# Side-chain replacements in an antibody Fv designed against a DUF3263 protein

This site asks a binder to pair with charges of both signs while covering the nonpolar side chains beside them. It lies on a mostly helical surface of a DUF3263 domain-containing protein from Actinomycetes. All structures and outcomes described here are computed from predicted interfaces, not measured.

Target sequence: MLSAQDRAALDLEARFWHFAGTKEMAIRRELGESPIRHYQRVVRLLGDPEAIAYAPMTCARLRAVLERRQRRVA

Starting Fv: VH: DVQLQESGPSLVKPSQTLSLTCSVTGDSVTSDYWSWIRKFPGNRLEYMGYVDSNGNTGYNPSLKSRISITRDTSKNQYYLDLNSVTTEDTATYYCANDEGDYWGQGTLVTVSA VL: DIVLTQSPATLSVTPGNSVSLSCRASQSVLFLLHWYQQKSHESPRLLIKAVSTRASGIPSRFSGSGSGTDFTLSINSVETEDFGMYFCQQLFTDIGTFGGGTKLEIK

Computed backbone of the complex, before any changes:
């Protein structure tokens, strides 16, 4: 079950962010949590079928970003 | 500019409760996660727990049910209570925001009979 | 329970030389890892967030790399003010854990 905080995090991620710093300020101000807590939440939500149903394109994009970061090490 | 400051006793007897206050200025205690972290003799850091923007908490399992973190939004403060202390709880205690951008100066608490 | 192992425990270096500090996680923490510096009688100072992003005000001689389980903090041309303790912290779990630290000292 998606909490209001979970939906707000996905809605924030669905927006276009030109600069990482501006996004991090929005996370703090709008979601009331640190960027690292927000990223923890997003990682959890990408494995949640309800989150995928709520924001399928956002979740697909974020999953691709995480996979790219993983492959960079290799 | 965000500033954090710890206050409380520097000496606590075994079996008592250690109680500390973190005073936050320059930001609201409701606008971030706020953490307690301690540094033992020998330079080991331990993340103790946090209170989030909604007042919910998370605690290090190693502290079991001994730890309580609370806040007072009208005073813009948050608190640590650690019950049933022993000499192993002797440490420097820090308050910090969760990202780690802002830290208090730290307060040494010695647990001694 | 995620364990972070930092090596070496102590690193002696002559100012001007470069060093690398290691942090290894017992399981993947993805990119959710911070680095801190703590000098004697000071609070920890955030250096690097999320593996590779320098915190505000941190000199460019500090950089971070790695992902998953193996992470490195690099300091190019060590300066005398850089001596002290360095800690990694994972933030993959709800309660983030710290590594045991590396002491950077003058050779």
């Amino acid at each position: 079950m998606l909490s209001a905080q979970d939906r707000a995090a996905l809605d924030l991620e669905a927006r276009f962010w030109h600069f990482a710093g501006t996004k991090e300020m929005a996370i703090r101000r709008e979601l009331g949590e640190s960027p690292i807590r927000h990223y923890q939440r997003v990682v959890r939500l990408l494995g949640d079928p309800e989150a995928i149903a709520y924001a399928p394109m956002t979740c697909a994009r974020l999953r691709a970003v995480l996979e790219r970061r993983q492959r960079r090490v290799a | 500019d965000v500033q954090l400051q710890e206050s409380g006793p520097s000496l606590v007897k075994p079996s008592q409760t250690l109680s500390l206050t973190c005073s936050v200025t320059g930001d609201s205690v409701t606008s971030d996660y706020w953490s307690w972290i301690r540094k033992f003799p020998g330079n080991r850091l331990e993340y103790m727990g946090y209170v989030d923007s909604n007042g919910n908490t998370g605690y290090n399992p190693s502290l079991k049910s001994r730890i309580s973190i609370t806040r007072d939004t009208s005073k813009n403060q948050y608190y640590l209570d650690l019950n049933s202390v022993t000499t192993e709880d002797t440490a420097t205690y820090y308050c910090a925001n969760d990202e780690g951008d802002y830290w208090g100066q730290g307060t040494l608490v010695t647990v001694s009979a | 329970d995620i364990v972070l192992t930092q090596s070496p425990a102590t690193l002696s270096v002559t100012p001007g030389n470069s060093v690398s500090l290691s942090c290894r996680a017992s399981q993947s923490v993805l990119f959710l890892l911070h680095w801190y510096q703590q000098k004697s009688h000071e609070s920890p100072r955030l250096l690097i967030k999320a593996v590779s992003t320098r915190a505000s005000g941190i000199p460019s001689r500090f950089s971070g790399s790695g992902s998953g389980t193996d992470f490195t903090l690099s300091i190019n041309s060590v300066e005398t003010e850089d001596f002290g303790m360095y800690f990694c912290q994972q933030l993959f779990t709800d309660i983030g854990t710290f590594g045991g630290g590396t002491k950077l000292e003058i050779k």

Numbering is sequential along each chain. Binder residues carry the prefix VH or VL, and unprefixed residues belong to the target. Each trial modifies the current lead, initially the starting Fv.

## 1. VH p.Ser31Tyr

VH Ser31, in CDR-H1, only grazes Arg28, Gly32 and Glu33. With tyrosine, predicted binding is essentially unchanged, and the replacement is dropped. The ring rests against Arg29, a contact that apparently adds little.

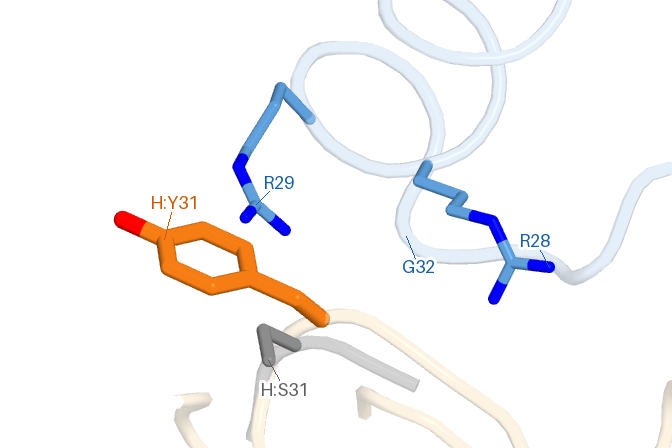
VH p.Ser31Tyr, with the old side chain gray, the new one orange, and target Arg28, Arg29 and Gly32 blue. The close-ups each come from a single predicted structure, whose polar contacts are dashed; the description keeps to bonds found in a majority of the models.

## 2. VL p.Leu30Tyr

VL Leu30, in CDR-L1, lies against Val43 and Gln70. Tyrosine is predicted to strengthen binding and enters the current lead. It keeps Val43 and exchanges Gln70 for Leu66, suggesting that the ring covers this nonpolar patch better. The gain comes despite a lost salt bridge between VH Asp101 and Arg28.

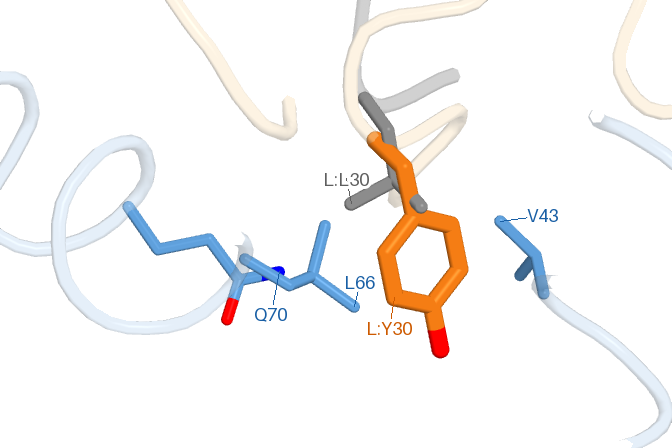
VL p.Leu30Tyr with target Val43, Leu66 and Gln70.

## 3. VH p.Glu99Asp

VH Glu99, in CDR-H3, touches Ser34, Pro35 and Ile36 and hydrogen-bonds to the Ile36 backbone. Predicted affinity increases with aspartate, which is carried forward. The shorter side chain keeps its Ile36 contacts, hydrogen-bonds to Ser34 and forms a salt bridge with Arg28. In this background, it probably positions the carboxylate better.

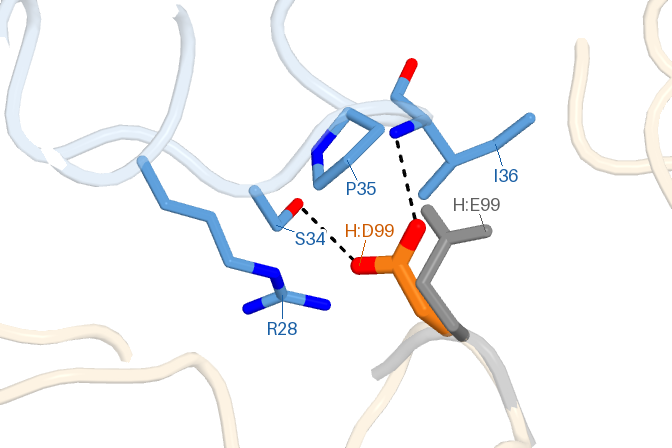
VH p.Glu99Asp with target Arg28, Ser34, Pro35 and Ile36.

## 4. VL p.Ala55Val/VL p.Leu91Gln

VL Ala55, in CDR-L2, has no persistent target contact. VL Leu91, in CDR-L3, touches Ile36, and its backbone hydrogen-bonds to Gln40. Predicted affinity holds roughly level, so neither replacement is kept. Glutamine preserves both contacts and valine stays out of the interface, which may explain the tolerance.

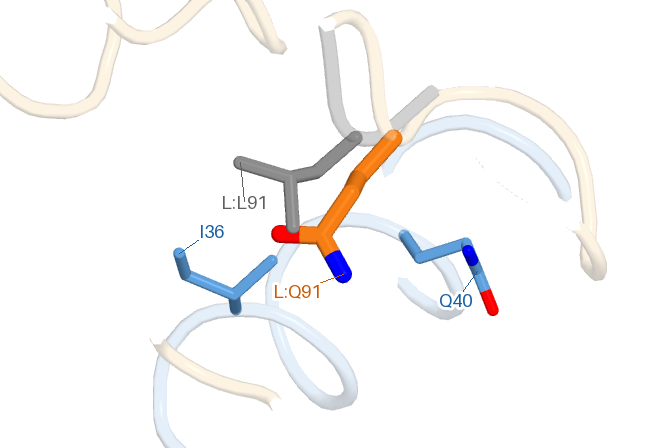
VL p.Leu91Gln with target Ile36 and Gln40.

## 5. VL p.Leu91Gln/VL p.Asp94Ile

VL Leu91 contacts Ile36 and Gln40, while VL Asp94, also in CDR-L3, holds Arg37 by a salt bridge and a backbone hydrogen bond. Predicted binding is weaker, and the current lead stands. Of these contacts only the salt bridge disappears, making it the likely cost.

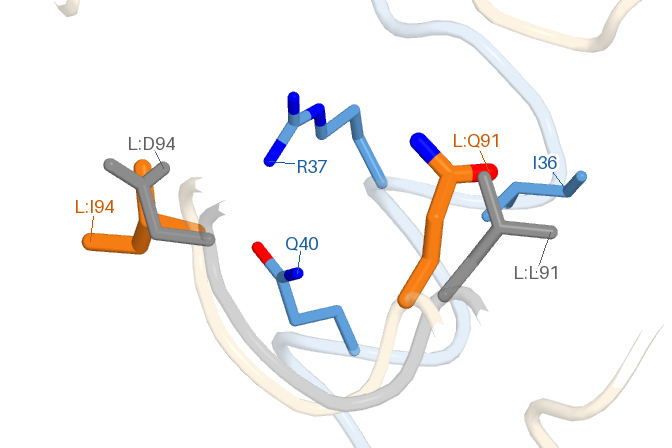
VL p.Leu91Gln/VL p.Asp94Ile with target Ile36, Arg37 and Gln40.

## 6. VH p.Tyr33Lys/VL p.Leu91Gln

VH Tyr33, in CDR-H1, hydrogen-bonds to Glu33 and lies against both Glu33 and Arg37. VL Leu91 contacts Ile36 and Gln40. By the model, the variant is far less likely to bind, and it is discarded. No reliable binding geometry emerges, so contacts cannot explain the decline.

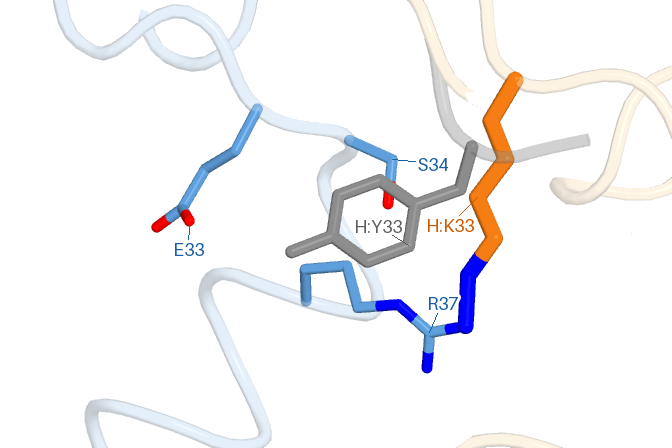
VH p.Tyr33Lys with target Glu33, Ser34 and Arg37.

## 7. VL p.Asp94Ile

VL Asp94, a salt-bridge partner of Arg37, is now replaced alone. Predicted affinity decreases, and aspartate stays. Isoleucine keeps the backbone hydrogen bond but cannot pair with the charge, and the bond from VH Tyr33 to Glu33 also disappears. These polar losses probably account for the result in this background.

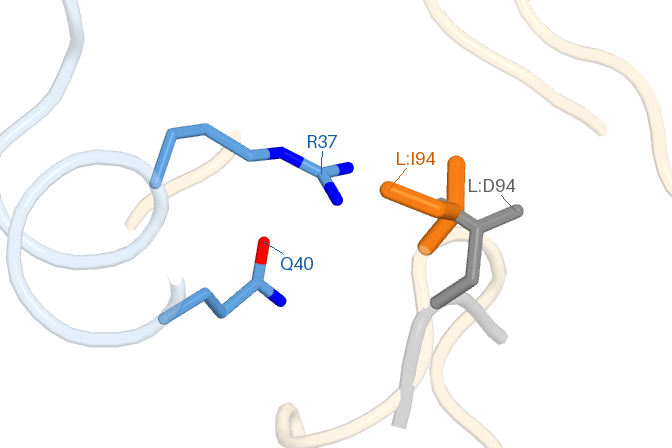
VL p.Asp94Ile with target Arg37 and Gln40.

## 8. VH p.Gly58Glu/VH p.Asp99Glu

VH Gly58, in CDR-H2, makes no lasting contact, whereas VH Asp99 engages Arg28, Ser34 and Ile36. The pair is predicted to boost binding, and both replacements are adopted.

The restored VH Glu99 touches Ser34 and Ile36 and keeps the bond to the Ile36 backbone, but lacks the Arg28 salt bridge. VH Glu58 finds no steady partner. Elsewhere, VH Asp98 gains a hydrogen bond to Ser34, while polar contacts from VH Tyr47, VL Lys49 and VL Leu91 lapse. This mixed exchange does not clearly explain the gain.

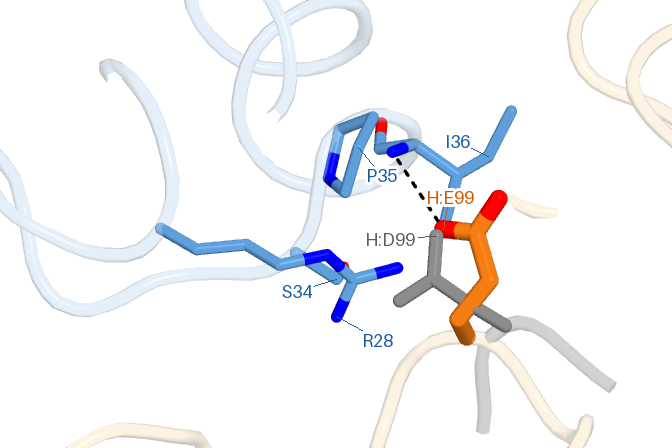
VH p.Asp99Glu with target Arg28, Ser34, Pro35 and Ile36.

## 9. VL p.Leu91Gln/VL p.Asp94Ile

In the current lead, VL Leu91 touches Ile36, and VL Asp94 bonds to Gln40 as well as Arg37. The replacements are predicted to weaken binding and are not retained. VL Gln91 gains a backbone bond to Gln40, but VL Ile94 keeps only its backbone bond to Arg37. The missing salt bridge is again a plausible cause.

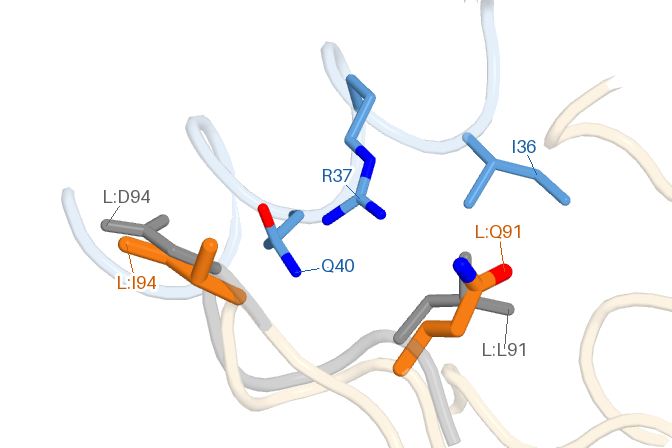
VL p.Leu91Gln/VL p.Asp94Ile with target Ile36, Arg37 and Gln40.

## 10. VL p.Ala55Val/VL p.Asp94Ile

VL Ala55 has no regular partner, and VL Asp94 engages Arg37 and Gln40. Predicted affinity decreases sharply, leaving the current lead in place. The salt bridge to Arg37 is lost, as is the bond from VH Tyr33 to Glu33. Valine makes no steady contact, so the size of the drop is unexplained.

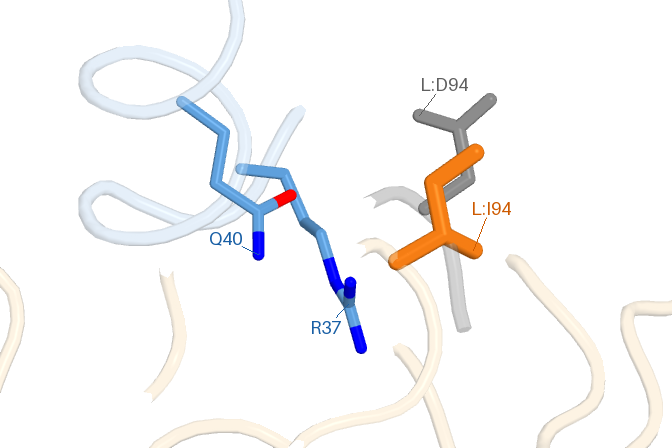
VL p.Asp94Ile with target Arg37 and Gln40.

## 11. VH p.Tyr33Lys/VL p.Asp94Ile

VH Tyr33 here hydrogen-bonds to Glu33 and Arg41 and lies against Glu33 and Arg37. VL Asp94 engages Arg37 and Gln40. Predicted binding is stronger, and this variant becomes the current lead.

VH Lys33 forms a salt bridge with Glu33, while VL Ile94 keeps the backbone bond to Arg37. VH Glu99 gains a salt bridge with Arg28, and the backbones of VL Leu91 and VL Thr93 bond to Gln40, although VH Tyr50 and VH Ser53 lose contacts. Both replacements appear earlier only in poorer variants, which suggests that their value depends on each other or on the surrounding residues.

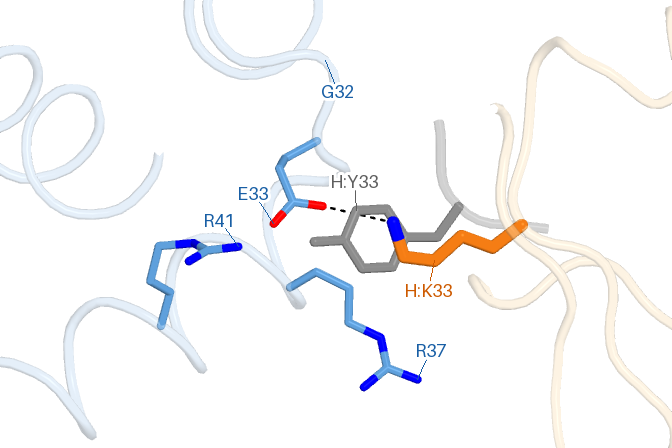
VH p.Tyr33Lys with target Gly32, Glu33, Arg37 and Arg41.

## 12. VH p.Lys33Asp/VL p.Leu91Ser

VH Lys33 pairs with Glu33, and VL Leu91 contacts Ile36 and Gln40. The combination is predicted to diminish binding greatly and is dropped. Aspartate hydrogen-bonds to Ser34 but gives up the Glu33 bridge. Serine keeps only the backbone bond to Gln40, and VL His34 also leaves Ile36. Both the charge reversal and the reduced cover on Ile36 may contribute.

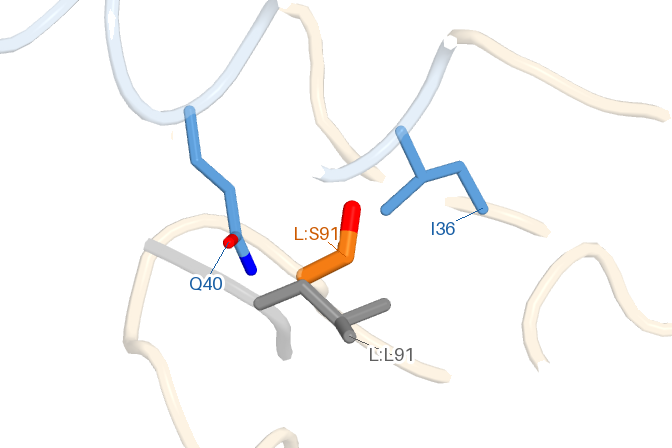
VL p.Leu91Ser with target Ile36 and Gln40.

## 13. VL p.Ile94Trp

VL Ile94 contacts Arg37 through its backbone. With tryptophan, the design is less likely to bind, by the model, so isoleucine remains. The backbone bond persists and the indole adds contact with Gln40. The ring may be too bulky here, though the contacts show no clear penalty.

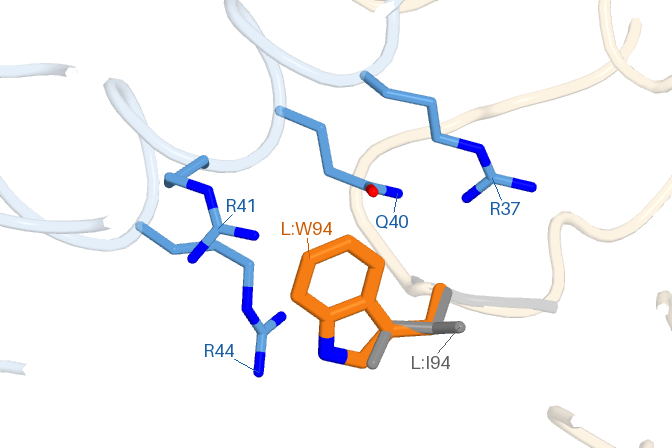
VL p.Ile94Trp with target Arg37, Gln40, Arg41 and Arg44.

## 14. VL p.Phe92Tyr/VL p.Thr93Gly

In CDR-L3, VL Phe92 rests on Val43, and the VL Thr93 backbone bonds to Gln40. Predicted binding is much weaker, and neither replacement is kept. Both contacts survive, and VL Tyr92 adds a backbone bond to Gln40, but VH Lys33 now lies close to the similarly charged Arg37. That repulsion, or a loop loosened by glycine, could be responsible.

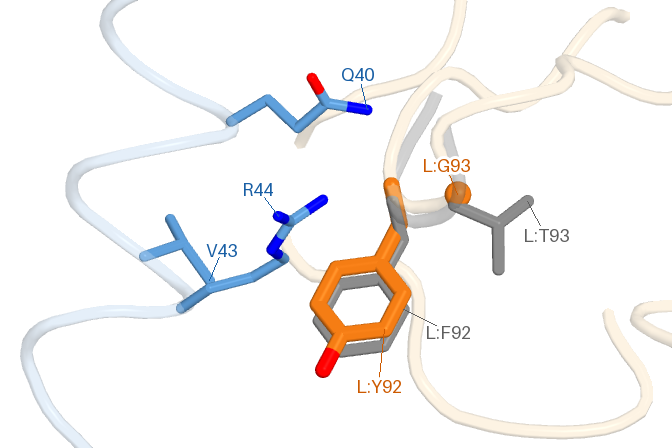
VL p.Phe92Tyr/VL p.Thr93Gly with target Gln40, Val43 and Arg44.

## 15. VL p.Phe31Leu

VL Phe31, in CDR-L1, sits against Tyr39, Leu66 and Arg69. Leucine is predicted to weaken binding, so phenylalanine stays. Only the Arg69 contact remains, suggesting that the broad aromatic ring is needed to span this patch.

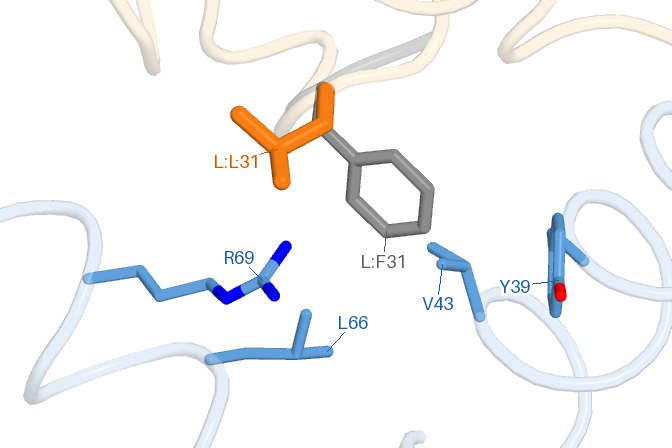
VL p.Phe31Leu with target Tyr39, Val43, Leu66 and Arg69.

## 16. VH p.Glu99Pro/VL p.Thr93Ala

VH Glu99 pairs with Arg28 and touches Ser34, while the VL Thr93 backbone bonds to Gln40. Predicted affinity decreases steeply, and the current lead is unchanged. The model cannot place this Fv with confidence. Proline removes a charge and may distort CDR-H3, but its effect cannot be separated from that of alanine.

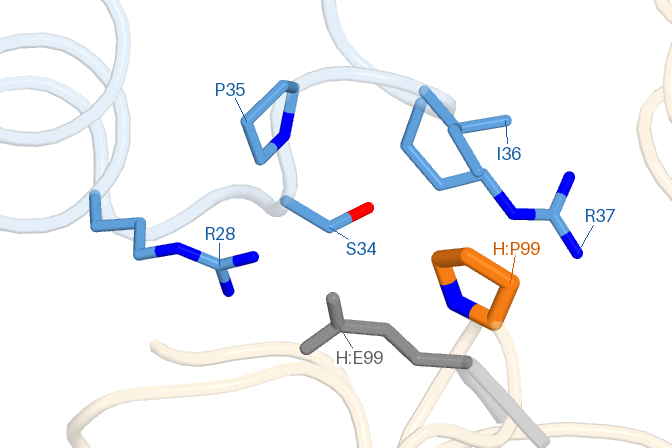
VH p.Glu99Pro with target Arg28, Ser34, Pro35, Ile36 and Arg37.

## 17. VH p.Glu99Asp/VL p.Leu91Phe

VH Glu99 contacts Arg28 and Ser34, and VL Leu91 contacts Ile36 and Gln40. Together the replacements are predicted to diminish binding and are set aside. Aspartate keeps the Arg28 bridge and engages Pro35 and Ile36, while phenylalanine adds Tyr39 to the contacts of leucine. These additions leave the decline unexplained.

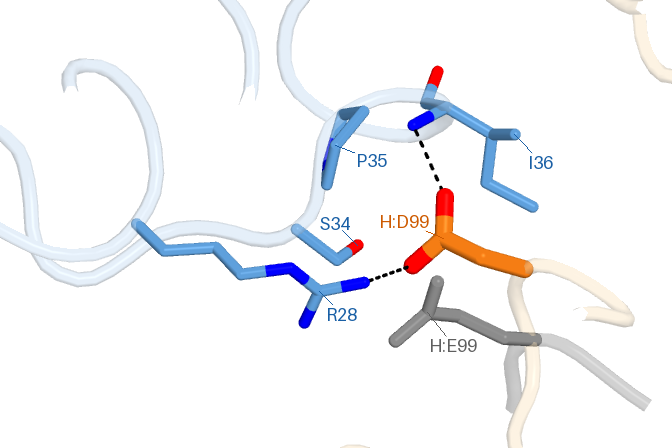
VH p.Glu99Asp with target Arg28, Ser34, Pro35 and Ile36.

## 18. VL p.Thr93Asp

VL Thr93 hydrogen-bonds to Gln40 through its backbone. Predicted binding is about the same with aspartate, and threonine is retained. The bond persists, as expected of a main-chain contact, and a new one from the VL Phe92 backbone to Arg44 brings no evident benefit.

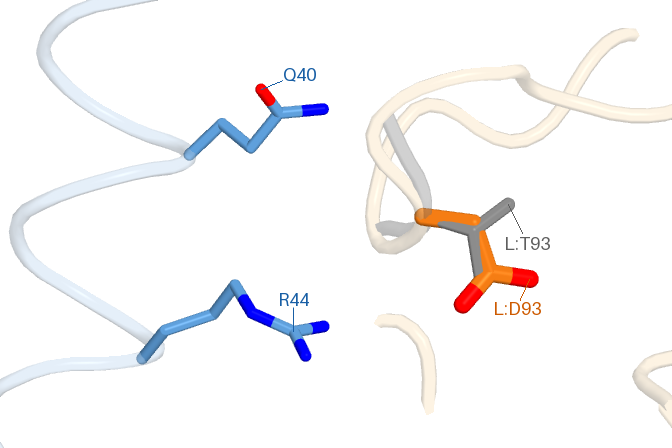
VL p.Thr93Asp with target Gln40 and Arg44.

## Resulting design

The best design overall comes from trial 11 and carries VH p.Tyr33Lys/VH p.Gly58Glu/VL p.Leu30Tyr/VL p.Asp94Ile. Its predicted binding is far stronger than that of the starting Fv, and its interface is modelled with confidence.

Final Fv: VH: DVQLQESGPSLVKPSQTLSLTCSVTGDSVTSDKWSWIRKFPGNRLEYMGYVDSNGNTEYNPSLKSRISITRDTSKNQYYLDLNSVTTEDTATYYCANDEGDYWGQGTLVTVSA VL: DIVLTQSPATLSVTPGNSVSLSCRASQSVYFLLHWYQQKSHESPRLLIKAVSTRASGIPSRFSGSGSGTDFTLSINSVETEDFGMYFCQQLFTIIGTFGGGTKLEIK

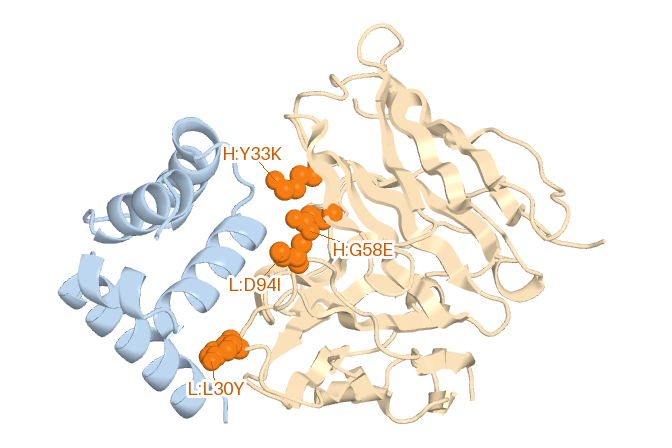
The final complex, with the target pale blue, the binder pale orange and side chains that differ from the start as orange spheres.

## What this target wants from a binder

On the nonpolar surface formed by Tyr39, Val43 and Leu66, the predictions favor aromatic rings, as in VL Tyr30 and VL Phe31, with VL Leu32 and VL Phe92 alongside. Ile36 is covered by VL His34 and a medium-sized side chain at VL position 91, either leucine or glutamine. CDR-L3 holds Arg37 and Gln40 through its backbone.

On the charged surface, the favored arrangement pairs VH Asp98 with Arg37, an acid at VH position 99 with Arg28, and VH Lys33 with Glu33. That lysine is favored only together with VL Ile94, in a design that also has VH Glu58 and VH Glu99. With VH Tyr33, the predictions prefer VL Asp94.

The predictions argue against leucine at VL position 31 and tryptophan at VL position 94. Aspartate at VH position 33, proline at VH position 99, serine or phenylalanine at VL position 91, and glycine at VL position 93 also merit caution, although each is tested only alongside another replacement.